# Designing a minibinder for a Catonella GrdX family protein

How can a small helical protein grip a surface that mixes greasy and charged side chains? On this GrdX family protein from Catonella, the site spans nonpolar helical faces, charged groups and loops with exposed backbone. Burying it means covering hydrocarbon while giving polar atoms partners in place of water.

All structures and binding outcomes here are computed predictions, and none has been measured.

Target sequence: MKKKEVLIVTNNPLVKEKIGDSYNIDFIDGGIQDVMEKLRDMIHKGSKLLTHPLSGSVKPGQTPYKSVMIHVVEGNVDADSLLMIEDAIDNCKKFVKRVDEFREGTDEDKRFIDFTLISSGIESFEALK

Starting binder, 63 residues: MDEEELEGLSREELLELLIQLAKLMGRYFPPGNPPAPEELAELYDVVEDAFYARVKKEKEAQQ

Structure prediction before any mutation:
């Protein structure tokens, strides 16, 4: 899999800043739901998730940031990717209040934790080759 | 680890623990890998909640 076929879809400006020289970034100016809906659109065109969109760490009340790595390809819909993204979207709806309730001065920490999660996911993915 | 043990940690210790747990959680992100162990995922969530609650509490006390 070539690096140019990989895209990181993220609303986290720290991920764009730190990883953007290494991977293509699709920066979403929005919330977690906007990130998930962009991923779903790409999956319907045949793209395949390279990291889980929900790993048990994303709750609407905990963080407004999400980063996901996807293989950009056209073709038949990948059933596993579709199931994962639909489950992630349903979970985001269950925790609807988070974006308005950030505000405790934890934004920088939340950006860093999201960056740590995706960086570790990238390292794990790269180790699989 | 329970909430009482987490309250004994400093904010910096909570952050360091959260960073270490985030590194471990990321190992399970690729879909071909086994899912993260339930105990790891639950610990991550508990530590994350504790850290952000601690930061919120400290910033509110400064106002």
């Amino acid at each position: 899999m070539k690096k140019k076929e990989v895209l990181i879809v993220t609303n986290n400006p720290l991920v764009k800043e730190k990883i953007g020289d290494s991977y293509n970034i699709d920066f979403i100016d929005g919330g977690i739901q906007d990130v998930m809906e962009k991923l779903r659109d790409m999956i319907h065109k045949g793209s395949k998730l390279l990291t889980h969109p929900l790993s048990g760490s994303v709750k609407p009340g905990q963080t407004p940031y999400k980063s996901v790595m996807i293989h950009v390809v056209e073709g038949n819909v990948d059933a596993d990717s579709l199931l994962m993204i639909e489950d992630a979207i349903d979970n985001c709806k269950k925790f609807v209040k988070r974006v308005d309730e950030f505000r405790e001065g934890t934004d920088e920490d939340k950006r860093f934790i999201d960056f740590t999660l995706i960086s570790s996911g990238i390292e794990s993915f790269e180790a699989l080759k | 680890m329970d909430e009482e043990e987490l309250e004994g940690l400093s904010r910096e210790e909570l952050l360091e623990l959260l960073i270490q747990l985030a590194k471990l959680m990321g190992r399970y992100f690729p879909p071909g890998n086994p899912p993260a162990p339930e105990e790891l995922a639950e610990l991550y969530d508990v530590v994350e909640d504790a850290f952000y609650a601690r930061v919120k509490k400290e910033k509110e006390a400064q106002q």

Mutations are always in the binder. Each trial is compared with the reference, the best design up to that point.

## F29->Y, K56->E and K59->T

Loop residue F29 packs against target T51, S55, L117 and G121, and pairs backbones with target H52. In the third helix, K56 has no steady partner and K59 touches target G105. Should these mutations go into affinity maturation?

No; they are predicted to undermine binding. Y29 loses target H52 and L117, which may outweigh a new salt bridge from E56 to target K97.

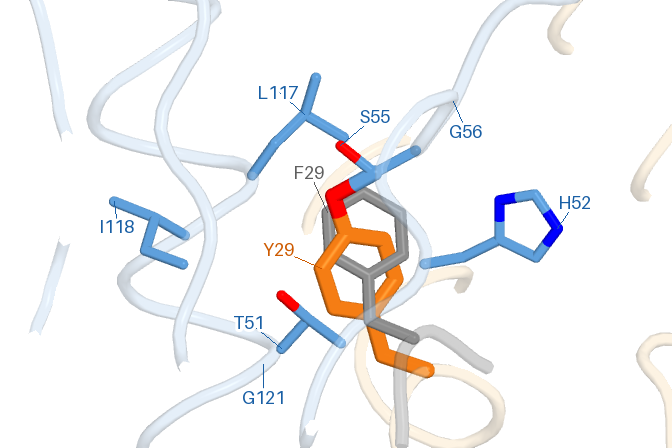
F29->Y near target T51, H52 and L117, with the old side chain gray, the new one orange and target residues blue. Here and below, any dashes link polar atoms that lie close in one sampled model; the description keeps to bonds found in a majority of the models.

## Y28->R and F29->Y

Y28, the loop neighbor of F29, has no steady target contact. True or false: this pair weakens predicted binding.

True, and greatly. The binder has no reliable placement, so contacts cannot explain why.

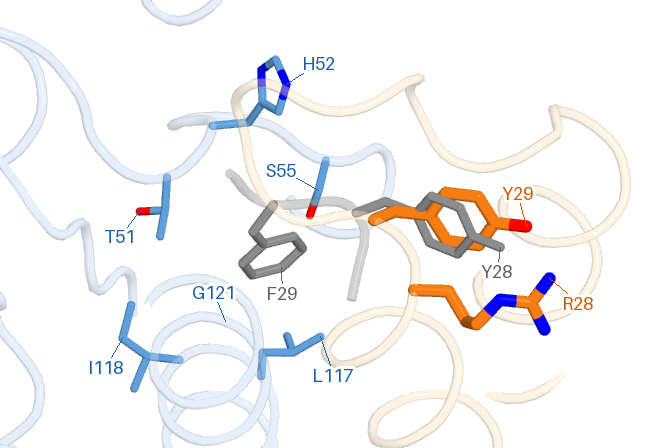
Y28->R and F29->Y overlaid on the earlier pose, near target T51, H52 and L117.

## G26->H, F29->Y and P30->N

G26 grazes the target helix around G121, while loop residue P30 rests on target S124, F125 and L128. Good or bad for binding: changing both along with F29?

Very bad, by prediction, with no convincing complex. Histidine may crowd the space glycine leaves, though the other mutations could be responsible.

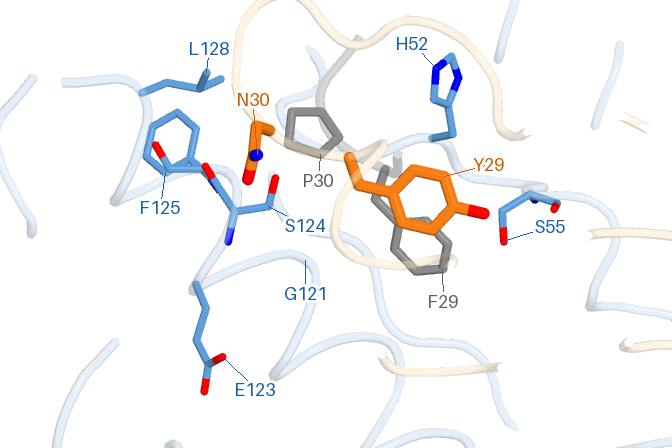
F29->Y and P30->N overlaid on the earlier pose, near target H52, S124 and F125.

## K23->M, Y28->Q and P31->N

K23 hydrogen-bonds through its backbone to target S120, Y28 is free, and loop residue P31 packs on target L50, T51 and M84. Would the binder bind better or worse after these mutations?

Worse, the prediction suggests. Q28 bonds to the target G121 backbone, but N31 has no steady partner, and the backbone bonds from binder positions 23 and 27 disappear, perhaps reflecting a shifted helix.

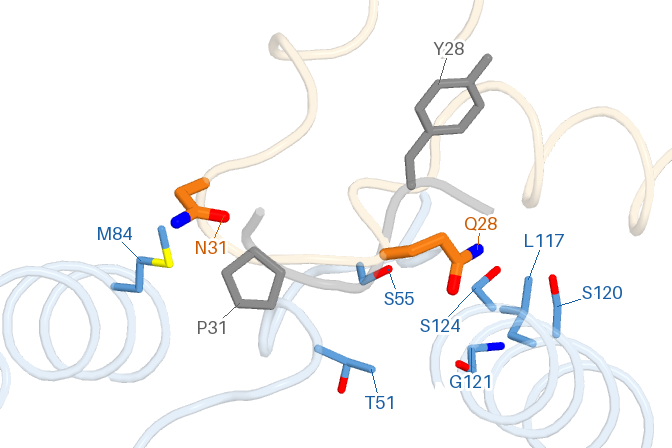
P31->N and Y28->Q near target T51, M84 and G121.

## F29->K, N33->F and E48->D

Besides F29, this trial alters loop residue N33, hydrogen-bonded to target S124, and third-helix E48, which brushes target Q62. Say we engineer all three. Gain, loss or no real change?

No real change is predicted. K29 keeps much of the ring's packing, F33 loses its partner, and D48 forms a salt bridge with target K110. Gains and losses may cancel.

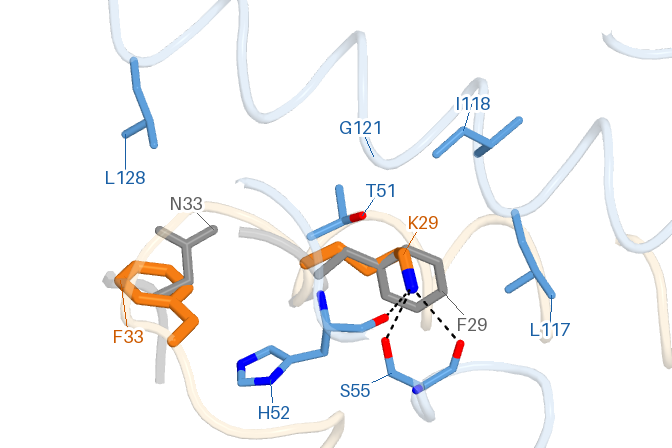
F29->K and N33->F near target T51, H52 and G121.

## P31->N and F51->Y

P31 sits against target L50, T51 and M84, and third-helix F51 against target D109. Does this variant gain or lose affinity?

It gains predicted affinity and becomes the reference. The Y51 hydroxyl bonds to target D109, giving that carboxylate a partner phenylalanine cannot supply, and binder R11 gains a bond to the target G105 backbone. N31 makes little contact and also appears in a losing variant, so tyrosine is the likelier contributor, though it is not tested alone.

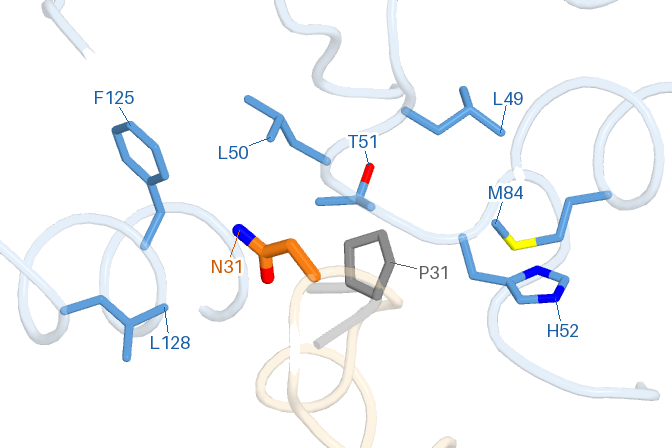
P31->N near target L50, T51 and M84.

## R11->W and F29->W

Second-helix R11 bonds to the target G105 backbone and forms a salt bridge with target D109. F29 now lies on target T51, S124 and L128. Do these mutations belong in affinity maturation?

No; modelled binding weakens. W29 packs more widely, reaching target M69 and F125, but W11 has no steady contact. Extra nonpolar packing apparently cannot repay the lost charge pair.

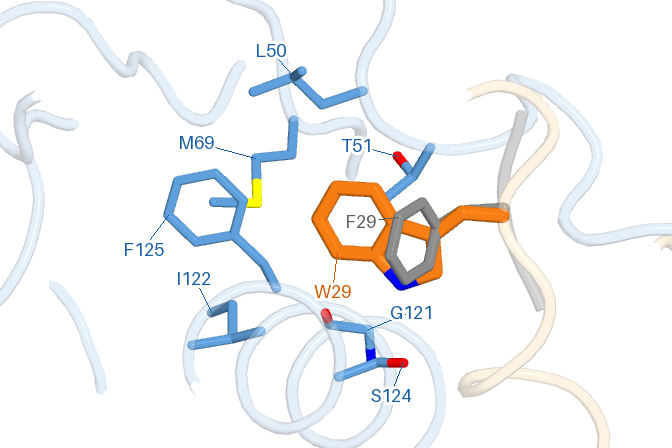
F29->W near target L50, M69 and F125.

## K23->R, E48->A and Y52->F

K23 touches target T116 and S120. E48 pairs with target K110, while third-helix Y52 hydrogen-bonds to that lysine and the target Q62 backbone. True or false: these mutations weaken predicted binding.

True. R23 keeps the old contacts, but A48 has no charge and F52 no hydroxyl. Losing the polar links to target K110 and Q62 is the probable cost.

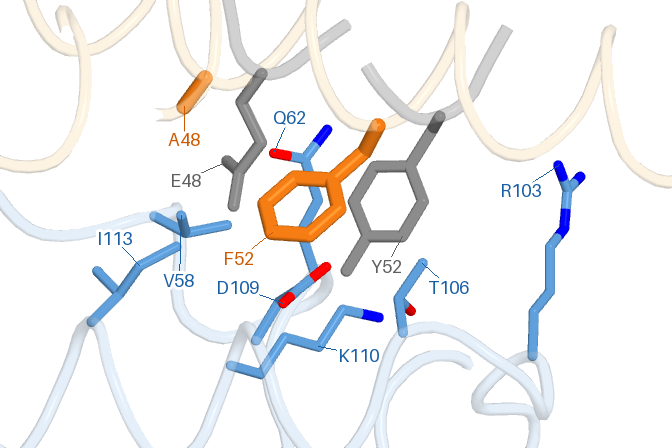
Y52->F and E48->A near target Q62, K110 and I113.

## A22->V and D45->S

Second-helix A22 packs on target T116 and L117, and third-helix D45 on target V58. Good or bad for binding?

Good, as computed, and this becomes the reference. The larger V22 also reaches target I113, while S45 hydrogen-bonds to target K59. Either could account for the gain.

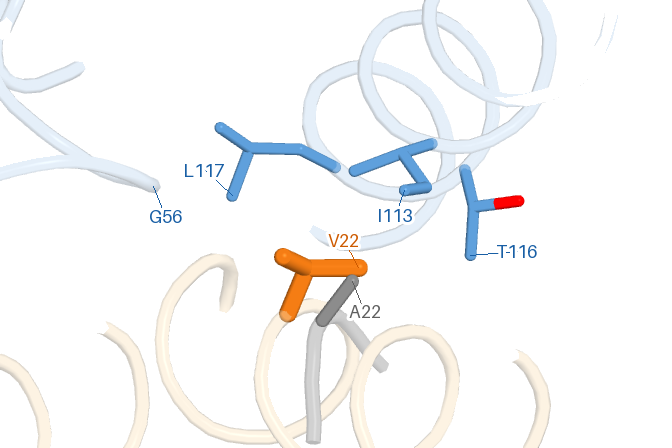
A22->V near target I113, T116 and L117.

## R11->K and D49->W

R11 holds target G105 and D109, and third-helix D49 only skims target Q62. Is binding better or worse afterward?

Far worse in the prediction, with no dependable pose. Lysine keeps the charge but lacks arginine's reach and broad hydrogen-bonding group, and tryptophan may be too bulky. Their effects cannot be separated.

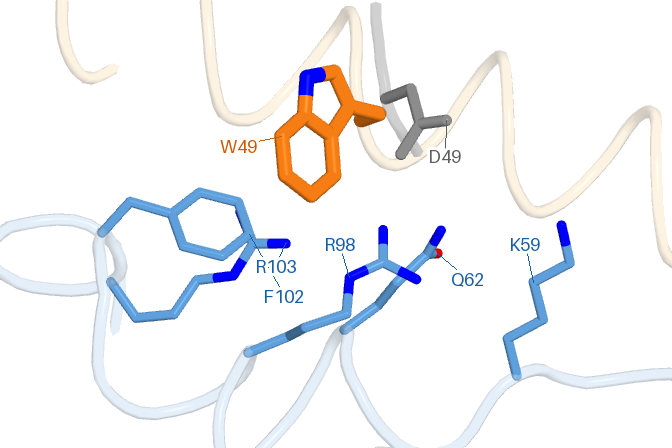
D49->W near target K59, Q62 and F102.

## L18->A and D49->I

Second-helix L18 packs on target I113, and D49 lies at the edge of target Q62. Suppose we make both mutations. Gain, loss or no real change?

A large predicted loss. A18 scarcely reaches target I113, I49 adds nothing, and binder R11 loses its bonds. Shortening the leucine may loosen the helix, although losing D49 could matter too.

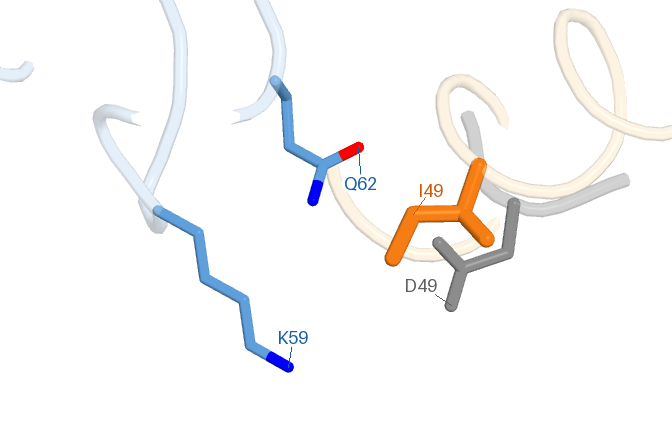
D49->I near target K59 and Q62.

## F29->S, Y51->F and Y52->L

F29 now only brushes target L50 and G121. Y51 hydrogen-bonds to target D109, and Y52 to target Q62 and K110. Does affinity rise or fall?

Predicted affinity falls sharply, and no credible complex forms. Removing both tyrosine hydroxyls is a plausible cause, since F29 has little contact to lose.

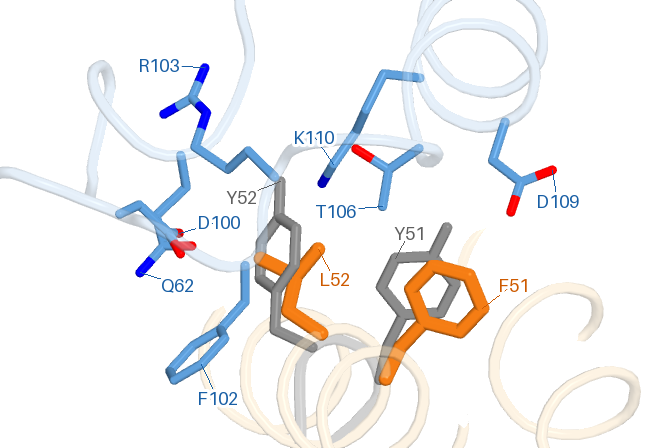
Y51->F and Y52->L overlaid on the earlier pose, near target Q62, D109 and K110.

## L15->H and I19->Y

On the second helix, L15 packs on target D109 and I113, and I19 on target F112, I113 and T116. Should this pair enter affinity maturation?

No; it is expected to undermine binding severely. The pose is uncertain, but rings bearing polar groups may suit this largely greasy patch poorly.

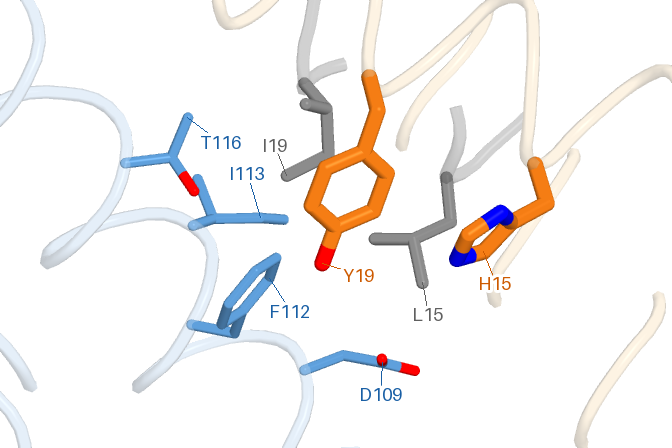
L15->H and I19->Y near target D109, F112 and I113.

## P37->L, E48->D and K56->E

In the third helix, P37 has no steady partner, E48 pairs with target K110, and K56 touches target F102. True or false: this variant is a weaker binder.

False; it is predicted to be stronger and becomes the reference. L37 packs on target S55 and G56, D48 keeps the salt bridge, and E56 has no steady contact. The new loop packing may explain the gain, but it is not isolated.

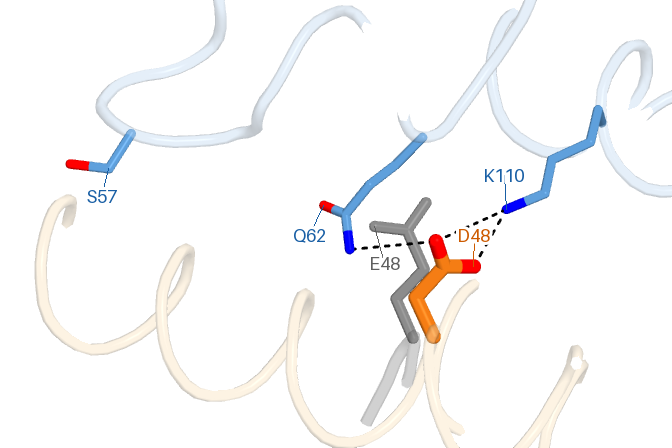
E48->D near target S57, Q62 and K110.

## I19->V, L37->R and V55->Y

I19 touches target F112, L37 target S55 and G56, and third-helix V55 target T106. Good or bad for binding?

Bad, according to the prediction. V19 keeps target F112, R37 moves to target H52 and L54, and Y55 adds target G105. Binder Y44 leaves target I113, but the contacts offer no clear explanation.

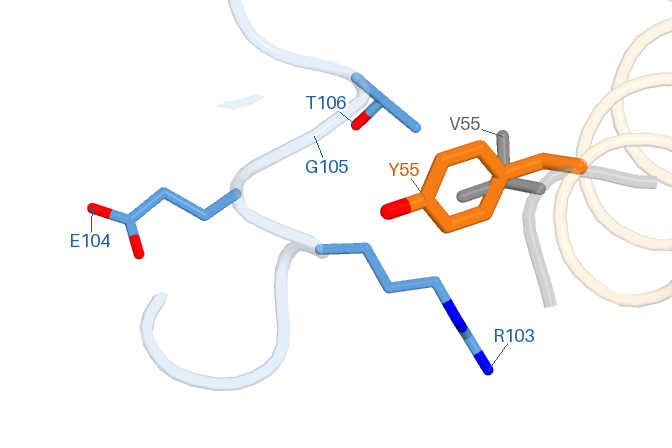
V55->Y near target E104, G105 and T106.

## R27->W and P30->H

R27, ending the second helix, lightly touches target S120 and S124, while P30 grazes target L50 and T51. Would binding be better or worse?

Worse, as modelled. H30 reaches target S124, but W27 has no steady partner and binder K23 loses its backbone bond to target S120. The mutations may disturb the turn out of the helix.

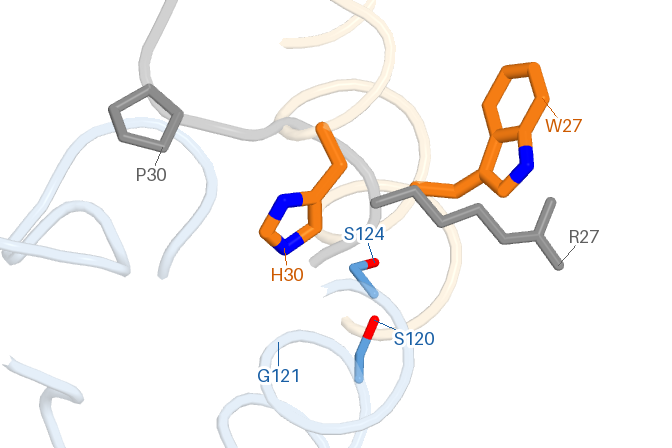
R27->W and P30->H near target S120, G121 and S124, with the old binder overlaid on the new pose.

## M25->I and Y51->R

Second-helix M25 packs on target V58. Y51 lies across target T106, D109 and K110, hydrogen-bonding to the aspartate. Say we introduce both mutations. Gain, loss or no real change?

A large computed loss, with no trustworthy placement. Arginine could pair with target D109, but lacks the ring and may repel target K110. Branched I25 could also fit poorly.

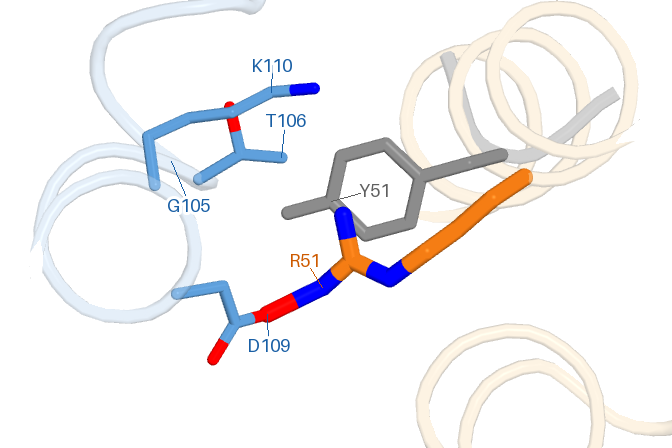
Y51->R near target T106, D109 and K110.

## L15->F and L37->F

L15 rests on target D109 and I113, and L37 on target S55 and G56. Does this variant gain or lose affinity?

Neither; predicted affinity is about the same, and the reference stays. F15 adds target F112, while F37 touches target H52 and S55. Both sites seem to tolerate a larger nonpolar group without rewarding it.

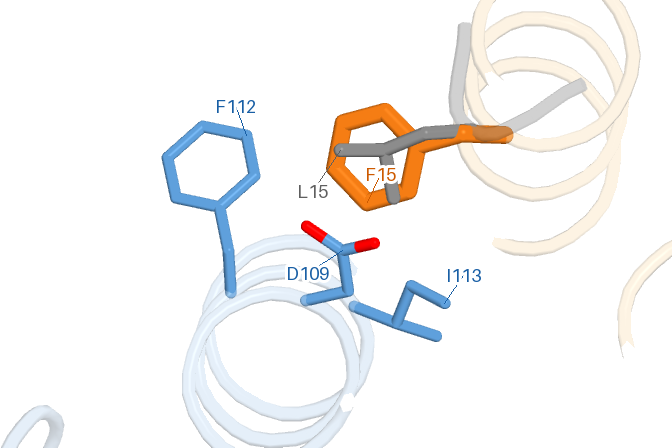
L15->F near target D109, F112 and I113.

## V22->A and F29->S

V22 packs on target I113, T116 and L117, and F29 hardly touches target L50. Should these mutations go into affinity maturation?

Yes; they are predicted to boost binding and are kept. A22 gives up target I113 and S29 makes little contact, but binder G26 pairs backbones with target G121 and binder N33 bonds to target H52. Smaller side chains may let the helix end and loop settle closer. Evidently the earlier gain does not make valine essential.

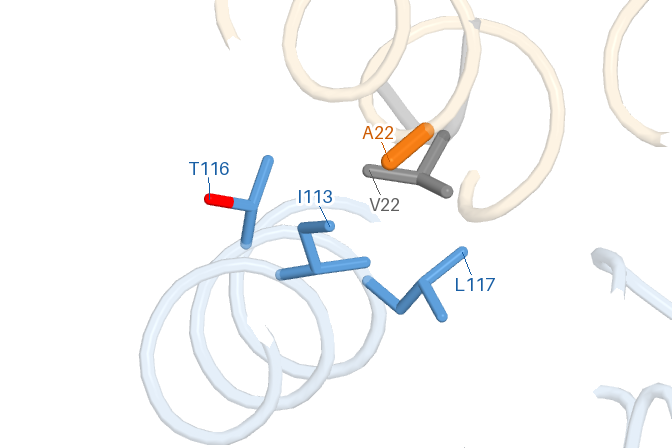
V22->A near target I113, T116 and L117.

## The resulting design

This last variant is the best overall, with a confidently modelled interface and far better predicted binding than the start. It carries F29->S, P31->N, P37->L, D45->S, E48->D, F51->Y and K56->E.

Final sequence: MDEEELEGLSREELLELLIQLAKLMGRYSPNGNPPALEELAELYSVVDDAYYARVEKEKEAQQ

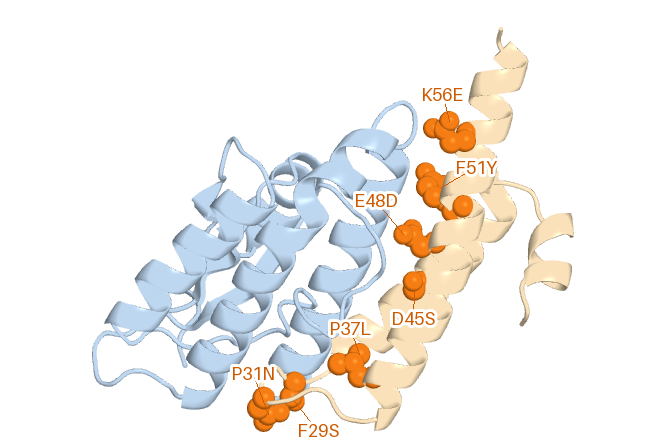
The final complex, with the target pale blue, the binder pale orange and side chains that differ from the start as orange spheres.

## What this target wants

The predictions favor nonpolar side chains at binder positions 15, 18 and 19, covering target F112 and I113, and a small one at 22 against target T116 and L117. Beside them, they favor specific polar partners: R11 and Y51 for target D109, an acid at 48 for target K110, and Y52 for the target Q62 backbone.

The binder backbone at 23, 26 and 27 bonds to target S120, G121 and S124, while M25, P30, N33, L37 and Y44 cover the target loop from L49 to G61. Position 29 needs no aromatic ring.

The predictions argue against replacing R11, removing the tyrosine hydroxyls, shortening L18, putting polar rings at 15 and 19, or placing bulky nonpolar groups at 49. Because mutations are always tried in groups, each of these preferences remains an inference.